The target was sex-regulated protein janus-A from Ditrysia.

Target sequence: MASAANVPVVDIDPEGVFKYILINLYDKNRSESEPQKVLVRGYKRCNYHSDIFDEVQAKLSPLDCEPLGGGRISHDAENKKIHIYGYSQGYGKADHEITAKLVKEAYPAYTITISDEGLPPPPACPCK

Starting minibinder sequence: QSFLDISDEEFEEMLEDIKENQLERLAARASTPEDYRARVEKELEWEFHKLFRDVRRAYYKANGLPDDDDDAYDEAIHELFEANKPEMLDFLLQ

A model of the two together, with the target as the first chain:
């Protein structure tokens, strides 16, 4: 089943602080220039943003994935709060407003907040 | 593992792979020539970082070491990327 329609928009760990990426999902049979869906993926088991991307791309083959940027998510299930912030050194800062909208649809009872105070996009040194 | 352990051959293979296999996709998705250049630059940056991380990860795995984030190593890779970016982009955008 290589259909974008069956791919969940949001798939993130149920609790904790972890890296996330925002992803364009393409079905080349439908359009090479228009994504079918935008995805949010984040897993504590992944040390790097690229680990998340590699895992997602392998799982969704032959659909094509394109990173749109990354950050971090703090998922506080006890208090039903999700905070979205930060950036990825390699992929840049995701548009956290987009991520918040998508996460709110998946977690409608949650308080979703973002921080736009994160570091500027690369090429500035991300370690500051 | 040394920051400079990547062979010229591995580096050239990365650039040729982008040129042969990625540019058509990036062009199809770009809305303007400026957007195309930005997409090529971002793809190059991602592949550059990934090349160095893959080499380091392989070394750490072979030696039983944890593969943790290393801000100093990532910063050094970024500085090397910026220093070589004009030449790499010239090759890709010929």
């Amino acid at each position: 089943m290589a259909s974008a329609a069956n791919v969940p928009v949001v798939d993130i760990d149920p609790e904790g602080v972890f890296k996330y990426i925002l992803i364009n999902l393409y079905d080349k049979n439908r359009s090479e220039s228009e994504p079918q869906k935008v995805l949010v993926r984040g897993y504590k088991r992944c040390n790097y943003h690229s680990d998340i991307f590699d895992e997602v791309q392998a799982k969704l083959s032959p659909l094509d994935c394109e990173p749109l940027g990354g950050g971090r998510i703090s998922h506080d299930a006890e208090n039903k709060k999700i905070h979205i912030y930060g950036y990825s050194q390699g992929y840049g800062k995701a548009d956290h407003e987009i991520t918040a909208k998508l996460v709110k649809e998946a977690y409608p009872a949650y308080t979703i907040t973002i921080s736009d105070e994160g570091l500027p996009p690369p090429p500035a040194c991300p370690c500051k | 593992q040394s920051f400079l352990d990547i062979s010229d051959e591995e580096f050239e293979e990365m650039l040729e792979d982008i040129k042969e296999n990625q540019l058509e996709r990036l062009a199809a998705r770009a809305s303007t020539p400026e957007d195309y250049r930005a997409r090529v630059e971002k793809e190059l940056e991602w592949e550059f970082h990934k090349l160095f991380r893959d080499v380091r990860r392989a070394y750490y795995k072979a030696n039983g070491l944890p593969d943790d984030d290393d801000d100093a190593y990532d910063e050094a890779i970024h500085e090397l990327f910026e220093a070589n970016k004009p030449e790499m982009l010239d090759f890709l955008l010929q």

All structures and changes in binding described here were computed, and none was checked by experiment.

Round 1 introduced R29I in helix 1 of the binder, where the arginine lay against target Y26, hydrogen-bonded to the target E32 backbone and formed salt bridges with target D64 and E66. The substitution was predicted to destabilize the complex. No reliable pose emerged, plausibly because isoleucine lacks the reach and charge to engage these acidic residues.

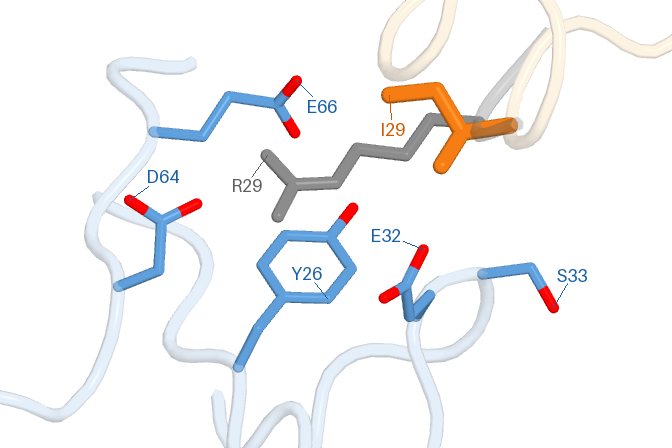
R29I overlaid on the parent pose near target Y26, E32, D64 and E66, with the old side chain gray, the new one orange and target residues blue. The close-ups each come from a single predicted structure, whose polar contacts are dashed; a bond that most other predictions lack is treated as absent in the text.

Round 2 combined R57Y, D67N and E82W. Binder R57 and D67 both contacted target Y48, R57 also paired with target D51, and E82 grazed target P123. Binding was expected to be compromised. The variant could not be placed with confidence, and no single substitution could be blamed.

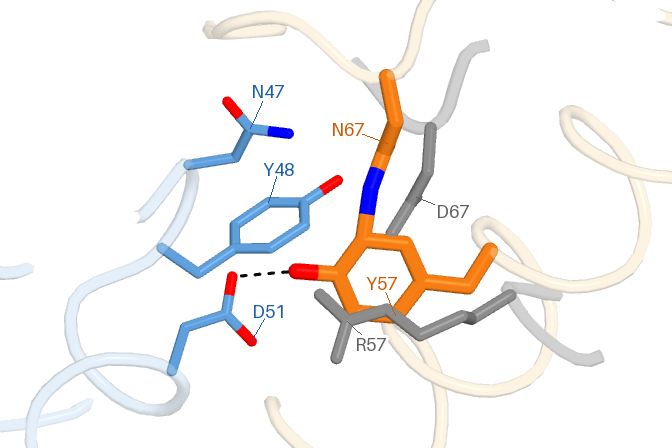
R57Y and D67N near target N47, Y48 and D51.

Round 3 tested R29V, R39G and K42R. Binder R29 and R39 shared target E66 as a salt-bridge partner, while K42 hydrogen-bonded to the target Y91 backbone. Predicted target engagement was reduced relative to the parent sequence. The pose was uncertain, and the removal of positive charge beside E66 was a possible cause.

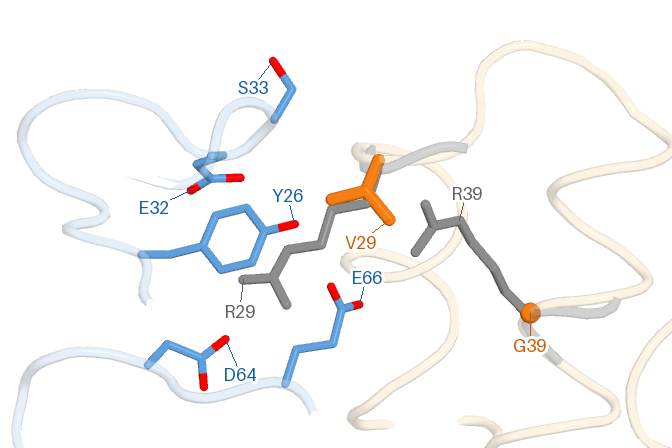
R29V and R39G overlaid on the parent pose near target Y26, D64 and E66.

Round 4 joined R57Y, at the contact with target Y48 and D51, to D71E and D74N in helix 3. Binder D71 brushed target Q89, and D74 rested against it. Together they made predicted binding weaker. No dependable pose was obtained, although tyrosine could not have preserved the salt bridge to D51.

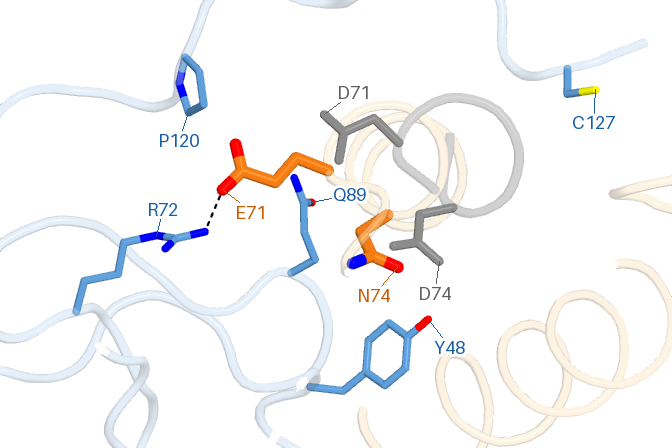
D74N and D71E near target Y48, R72 and Q89.

Round 5 comprised R57M, D68N and D71N, altering the binder's partner for target D51, a loop residue whose backbone bonded to target Y48, and a marginal contact with target Q89. The modelled complex was destabilized. Its geometry was unresolved, and because every substitution removed a charge, the loss could not be assigned to the arginine alone.

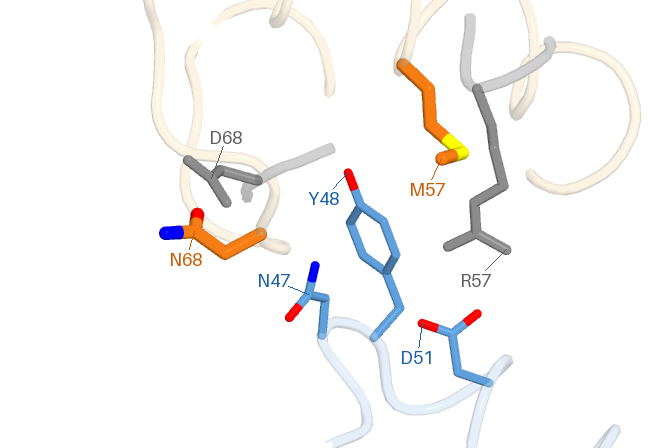
D68N and R57M overlaid on the parent pose near target N47, Y48 and D51.

Round 6 made the single substitution D74E, where the aspartate lay against target Q89. Binding was predicted to improve, and the variant became the parent sequence. E74 kept the Q89 contact, while the backbone of binder D68 lost its hydrogen bond to target Y48. The longer side chain may have reached the target more comfortably, but the contacts did not clearly explain the gain.

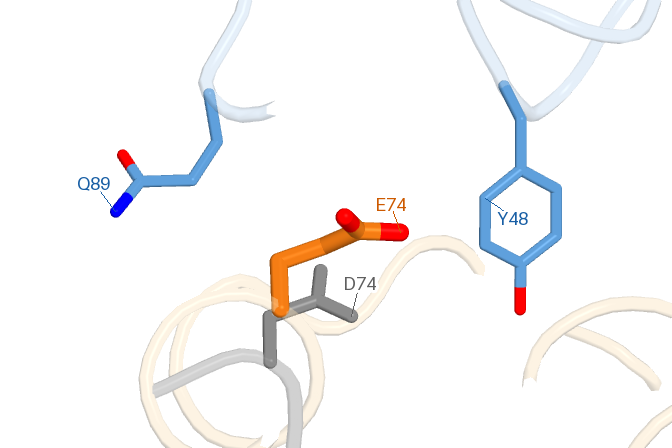
D74E near target Y48 and Q89.

Round 7 combined W46A, H49F and H78G. Binder W46 covered target P67 and Y91, H49 met target Q89 and G90, and H78 also touched Q89. Computed engagement fell far below that of the parent sequence. No credible pose remained. Lost packing or a glycine loosening helix 3 could have contributed, but the effects were not separated.

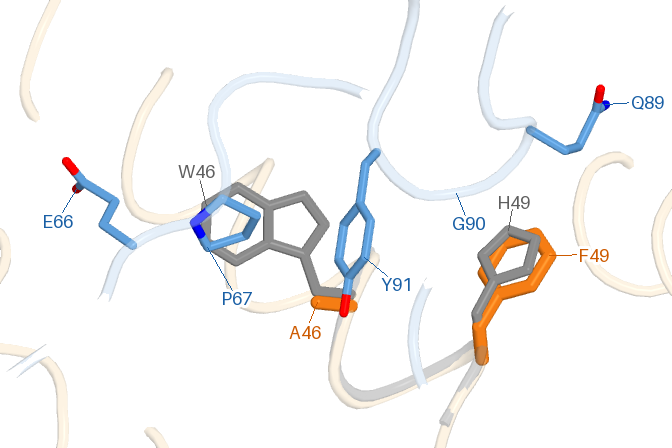
W46A and H49F overlaid on the parent pose near target P67, Q89, G90 and Y91.

Round 8 applied R39Q to the helix 2 arginine that paired with target E66. This was expected to make binding much weaker. The binder's placement became uncertain. Since glutamine is polar but shorter and neutral, the result suggested that E66 called for a long, positively charged partner.

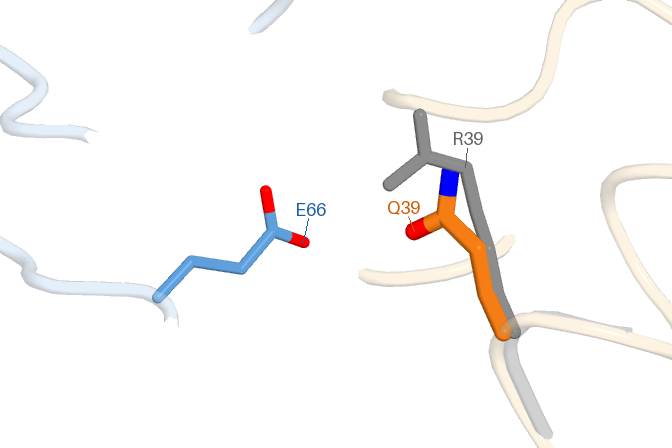
R39Q overlaid on the parent pose near target E66.

Round 9 placed D67L in the binder loop, where the aspartate hydrogen-bonded to target Y48 and, through its own backbone, to target N47. The prediction was a strongly destabilized complex. No reliable pose was found, perhaps because an aliphatic side chain suited this polar loop poorly.

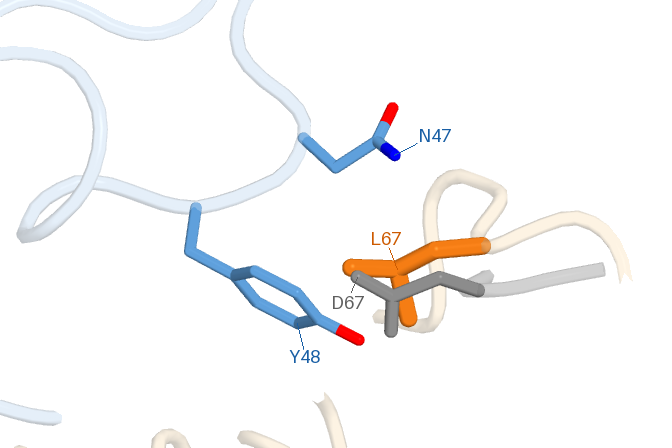
D67L near target N47 and Y48.

Round 10 examined R57Y alone, replacing the arginine that lay along target Y48 and bridged to target D51. Binding was predicted to be severely compromised. The pose was indeterminate. An aromatic ring apparently could not replace the charge pair, consistent with the earlier variants carrying tyrosine or methionine here.

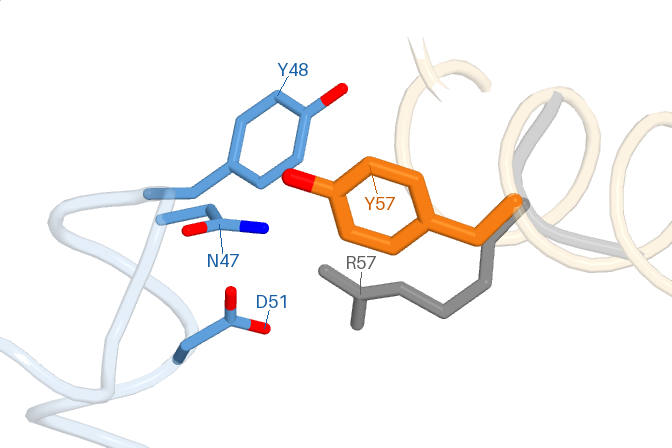
R57Y overlaid on the parent pose near target N47, Y48 and D51.

Round 11 reversed a charge with R29E, at the contact with target Y26, E32 and D64. Modelled engagement was greatly reduced relative to the parent sequence. The variant had no well-defined pose, probably because glutamate both removed the salt bridge and faced an acidic surface.

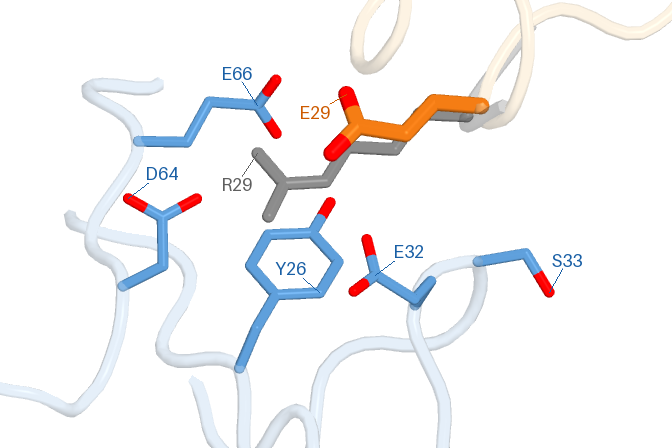
R29E overlaid on the parent pose near target Y26, E32, D64 and E66.

Round 12 paired E45H with D67Y. Binder E45 only skimmed target Q89 and G90, whereas D67 bonded to target N47 and Y48. The pair made computed binding weaker. In a shifted pose, H45 met target P126 and C127, and Y67 lay against N47 and Y48 while keeping the hydrogen bond to Y48. Binder H78 reached target C125, but binder R57 no longer rested on Y48, so the new contacts may have come at the expense of the original fit.

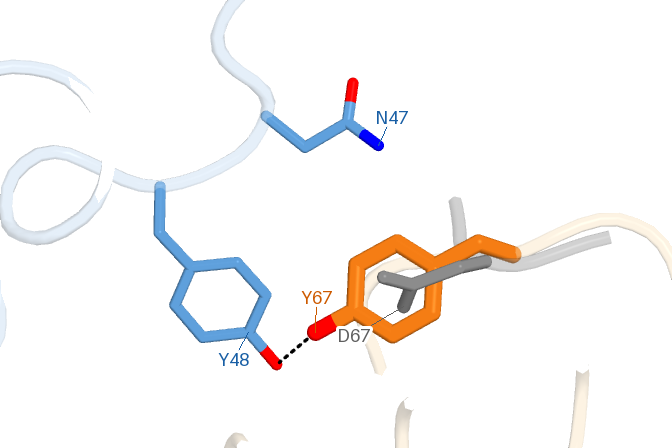
D67Y near target N47 and Y48.

Round 13 combined R29L, R56L and H78T. Binder R29 engaged target Y26, E32 and D64, R56 hydrogen-bonded to target Y48, and H78 touched target Q89. The complex was predicted to be greatly destabilized. No trustworthy pose resulted, possibly because polar contacts were removed from separate parts of the interface at once.

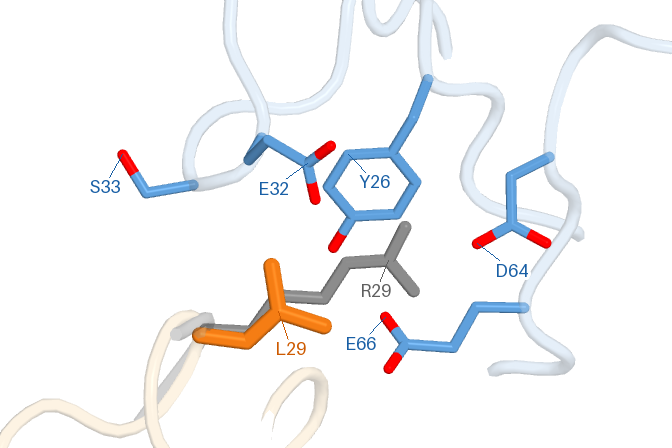
R29L overlaid on the parent pose near target Y26, E32, D64 and E66.

Round 14 introduced E45K in helix 2, where the glutamate made only glancing contact with target Q89 and G90. Binding was expected to improve, and the substitution joined D74E in the parent sequence. K45 hydrogen-bonded to the Q89 backbone and settled against G90. Lysine can donate a hydrogen bond to a backbone carbonyl, which may have outweighed a new close approach between the like charges of binder D67 and target D51.

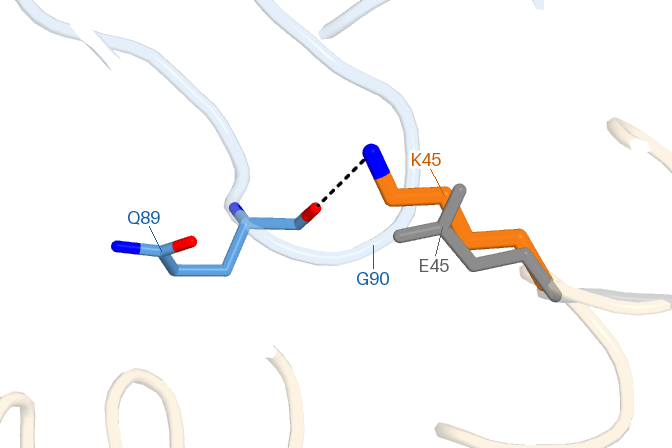
E45K near target Q89 and G90.

Round 15 tested D70S, H78N and E79G. Binder H78 leaned on target Q89, while D70 and E79 had no consistent target contact. Predicted engagement rose relative to the parent sequence, and all three were retained. S70 lay against target Y48, N78 hydrogen-bonded to Q89, and G79 still lacked a steady partner. Binder D67 lost its hydrogen bond to Y48. The new contacts or the reduced negative charge may have helped, but no substitution was isolated.

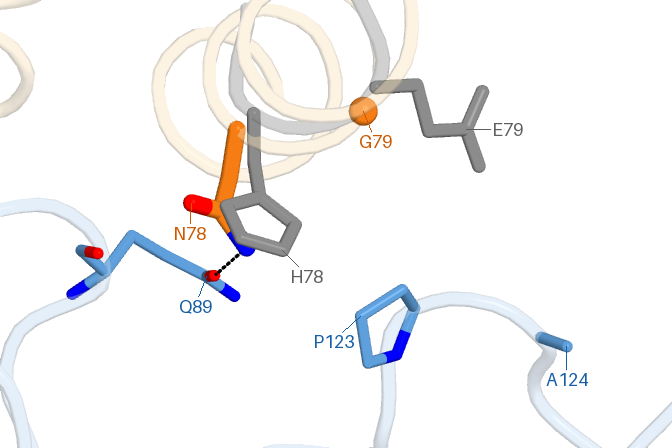
H78N and E79G near target Q89, P123 and A124.

Round 16 made R29L alone, removing the arginine that contacted target Y26, E32 and D64. Binding was computed to be weaker. L29 touched target R30 instead, and binder R39 lost its salt bridge to target E66. As with the other replacements at this position, the likely cause was the absence of a long cation at the acidic patch.

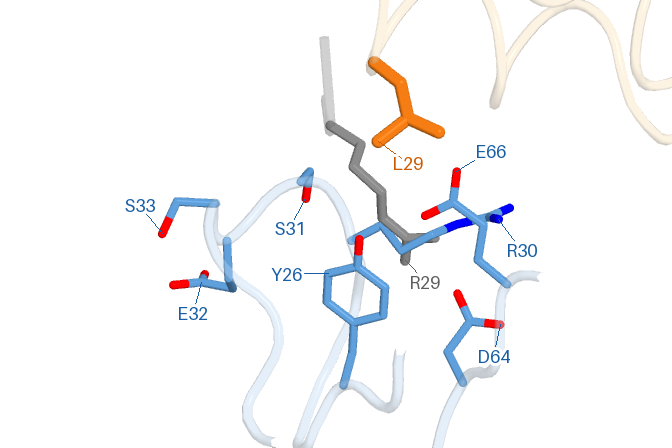
R29L near target Y26, R30, E32, D64 and E66.

Round 17 combined W46A and H49F, where the tryptophan lay over target P67 and Y91 and the histidine against target Q89 and G90. The pair was predicted to stabilize the complex and was kept. A46 still touched Y91, and F49 contacted Q89 and G90. Binder R29 regained its salt bridge to target E66, and binder K42 bonded to the target L68 backbone, although binder K45 lost its packing against G90 and N78 its bond to Q89. The smaller alanine may have allowed helix 2 to settle differently. The contrast with round 7 could reflect H78G in that variant, the intervening changes to the parent sequence, or both.

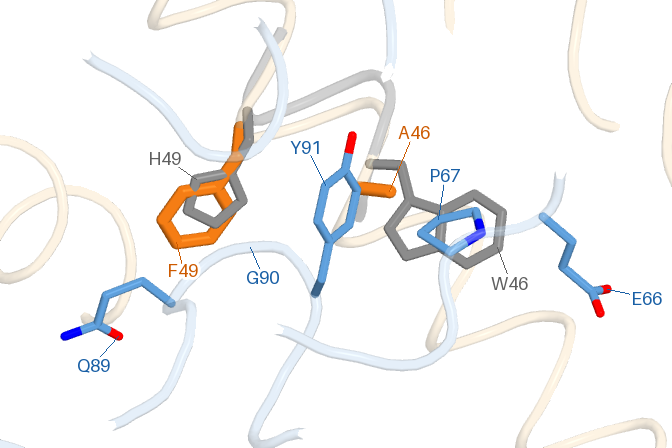
W46A and H49F near target E66, P67, Q89, G90 and Y91.

The best design overall came from round 17. It carried E45K, W46A, H49F, D70S, D74E, H78N and E79G, had a confidently modelled interface, and was predicted to bind far better than the starting minibinder.

Final sequence: QSFLDISDEEFEEMLEDIKENQLERLAARASTPEDYRARVEKELKAEFFKLFRDVRRAYYKANGLPDDDSDAYEEAINGLFEANKPEMLDFLLQ

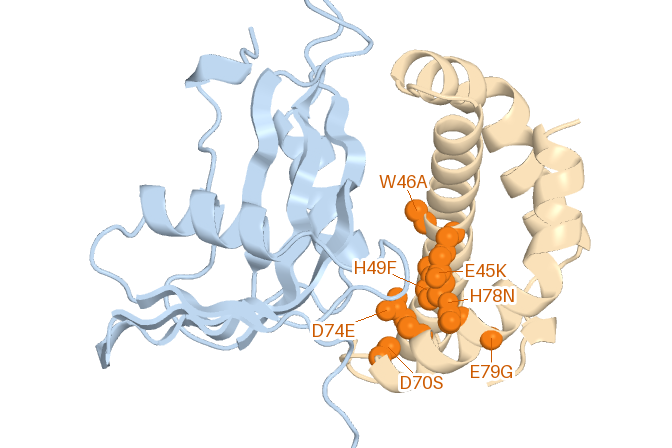
The whole final complex, with the target pale blue, the binder pale orange and side chains that differ from the start as orange spheres.

The predictions favored long, positively charged binder side chains opposite the target's acidic residues: R29 at target D64 and E66, R39 at target E66, and R57 at target D51. Every single substitution at these positions weakened predicted binding. Binder K50 and R53 also paired with target D54, and R53 with D51, though neither was varied. Binder D71 supplied the opposite charge to target K19 and R72.

Around target N47 and Y48, the preferred design had polar residues at binder R56, D67 and S70. Along target Q89 to Y91, the predictions favored a lysine at binder position 45 to bond to the backbone, glutamate over aspartate at 74, and a small A46 with an aromatic F49, supported only as a pair and only in the later parent sequence. They argued against hydrophobic or acidic residues at binder position 29, neutral replacements at 39 and 57, and leucine at 67.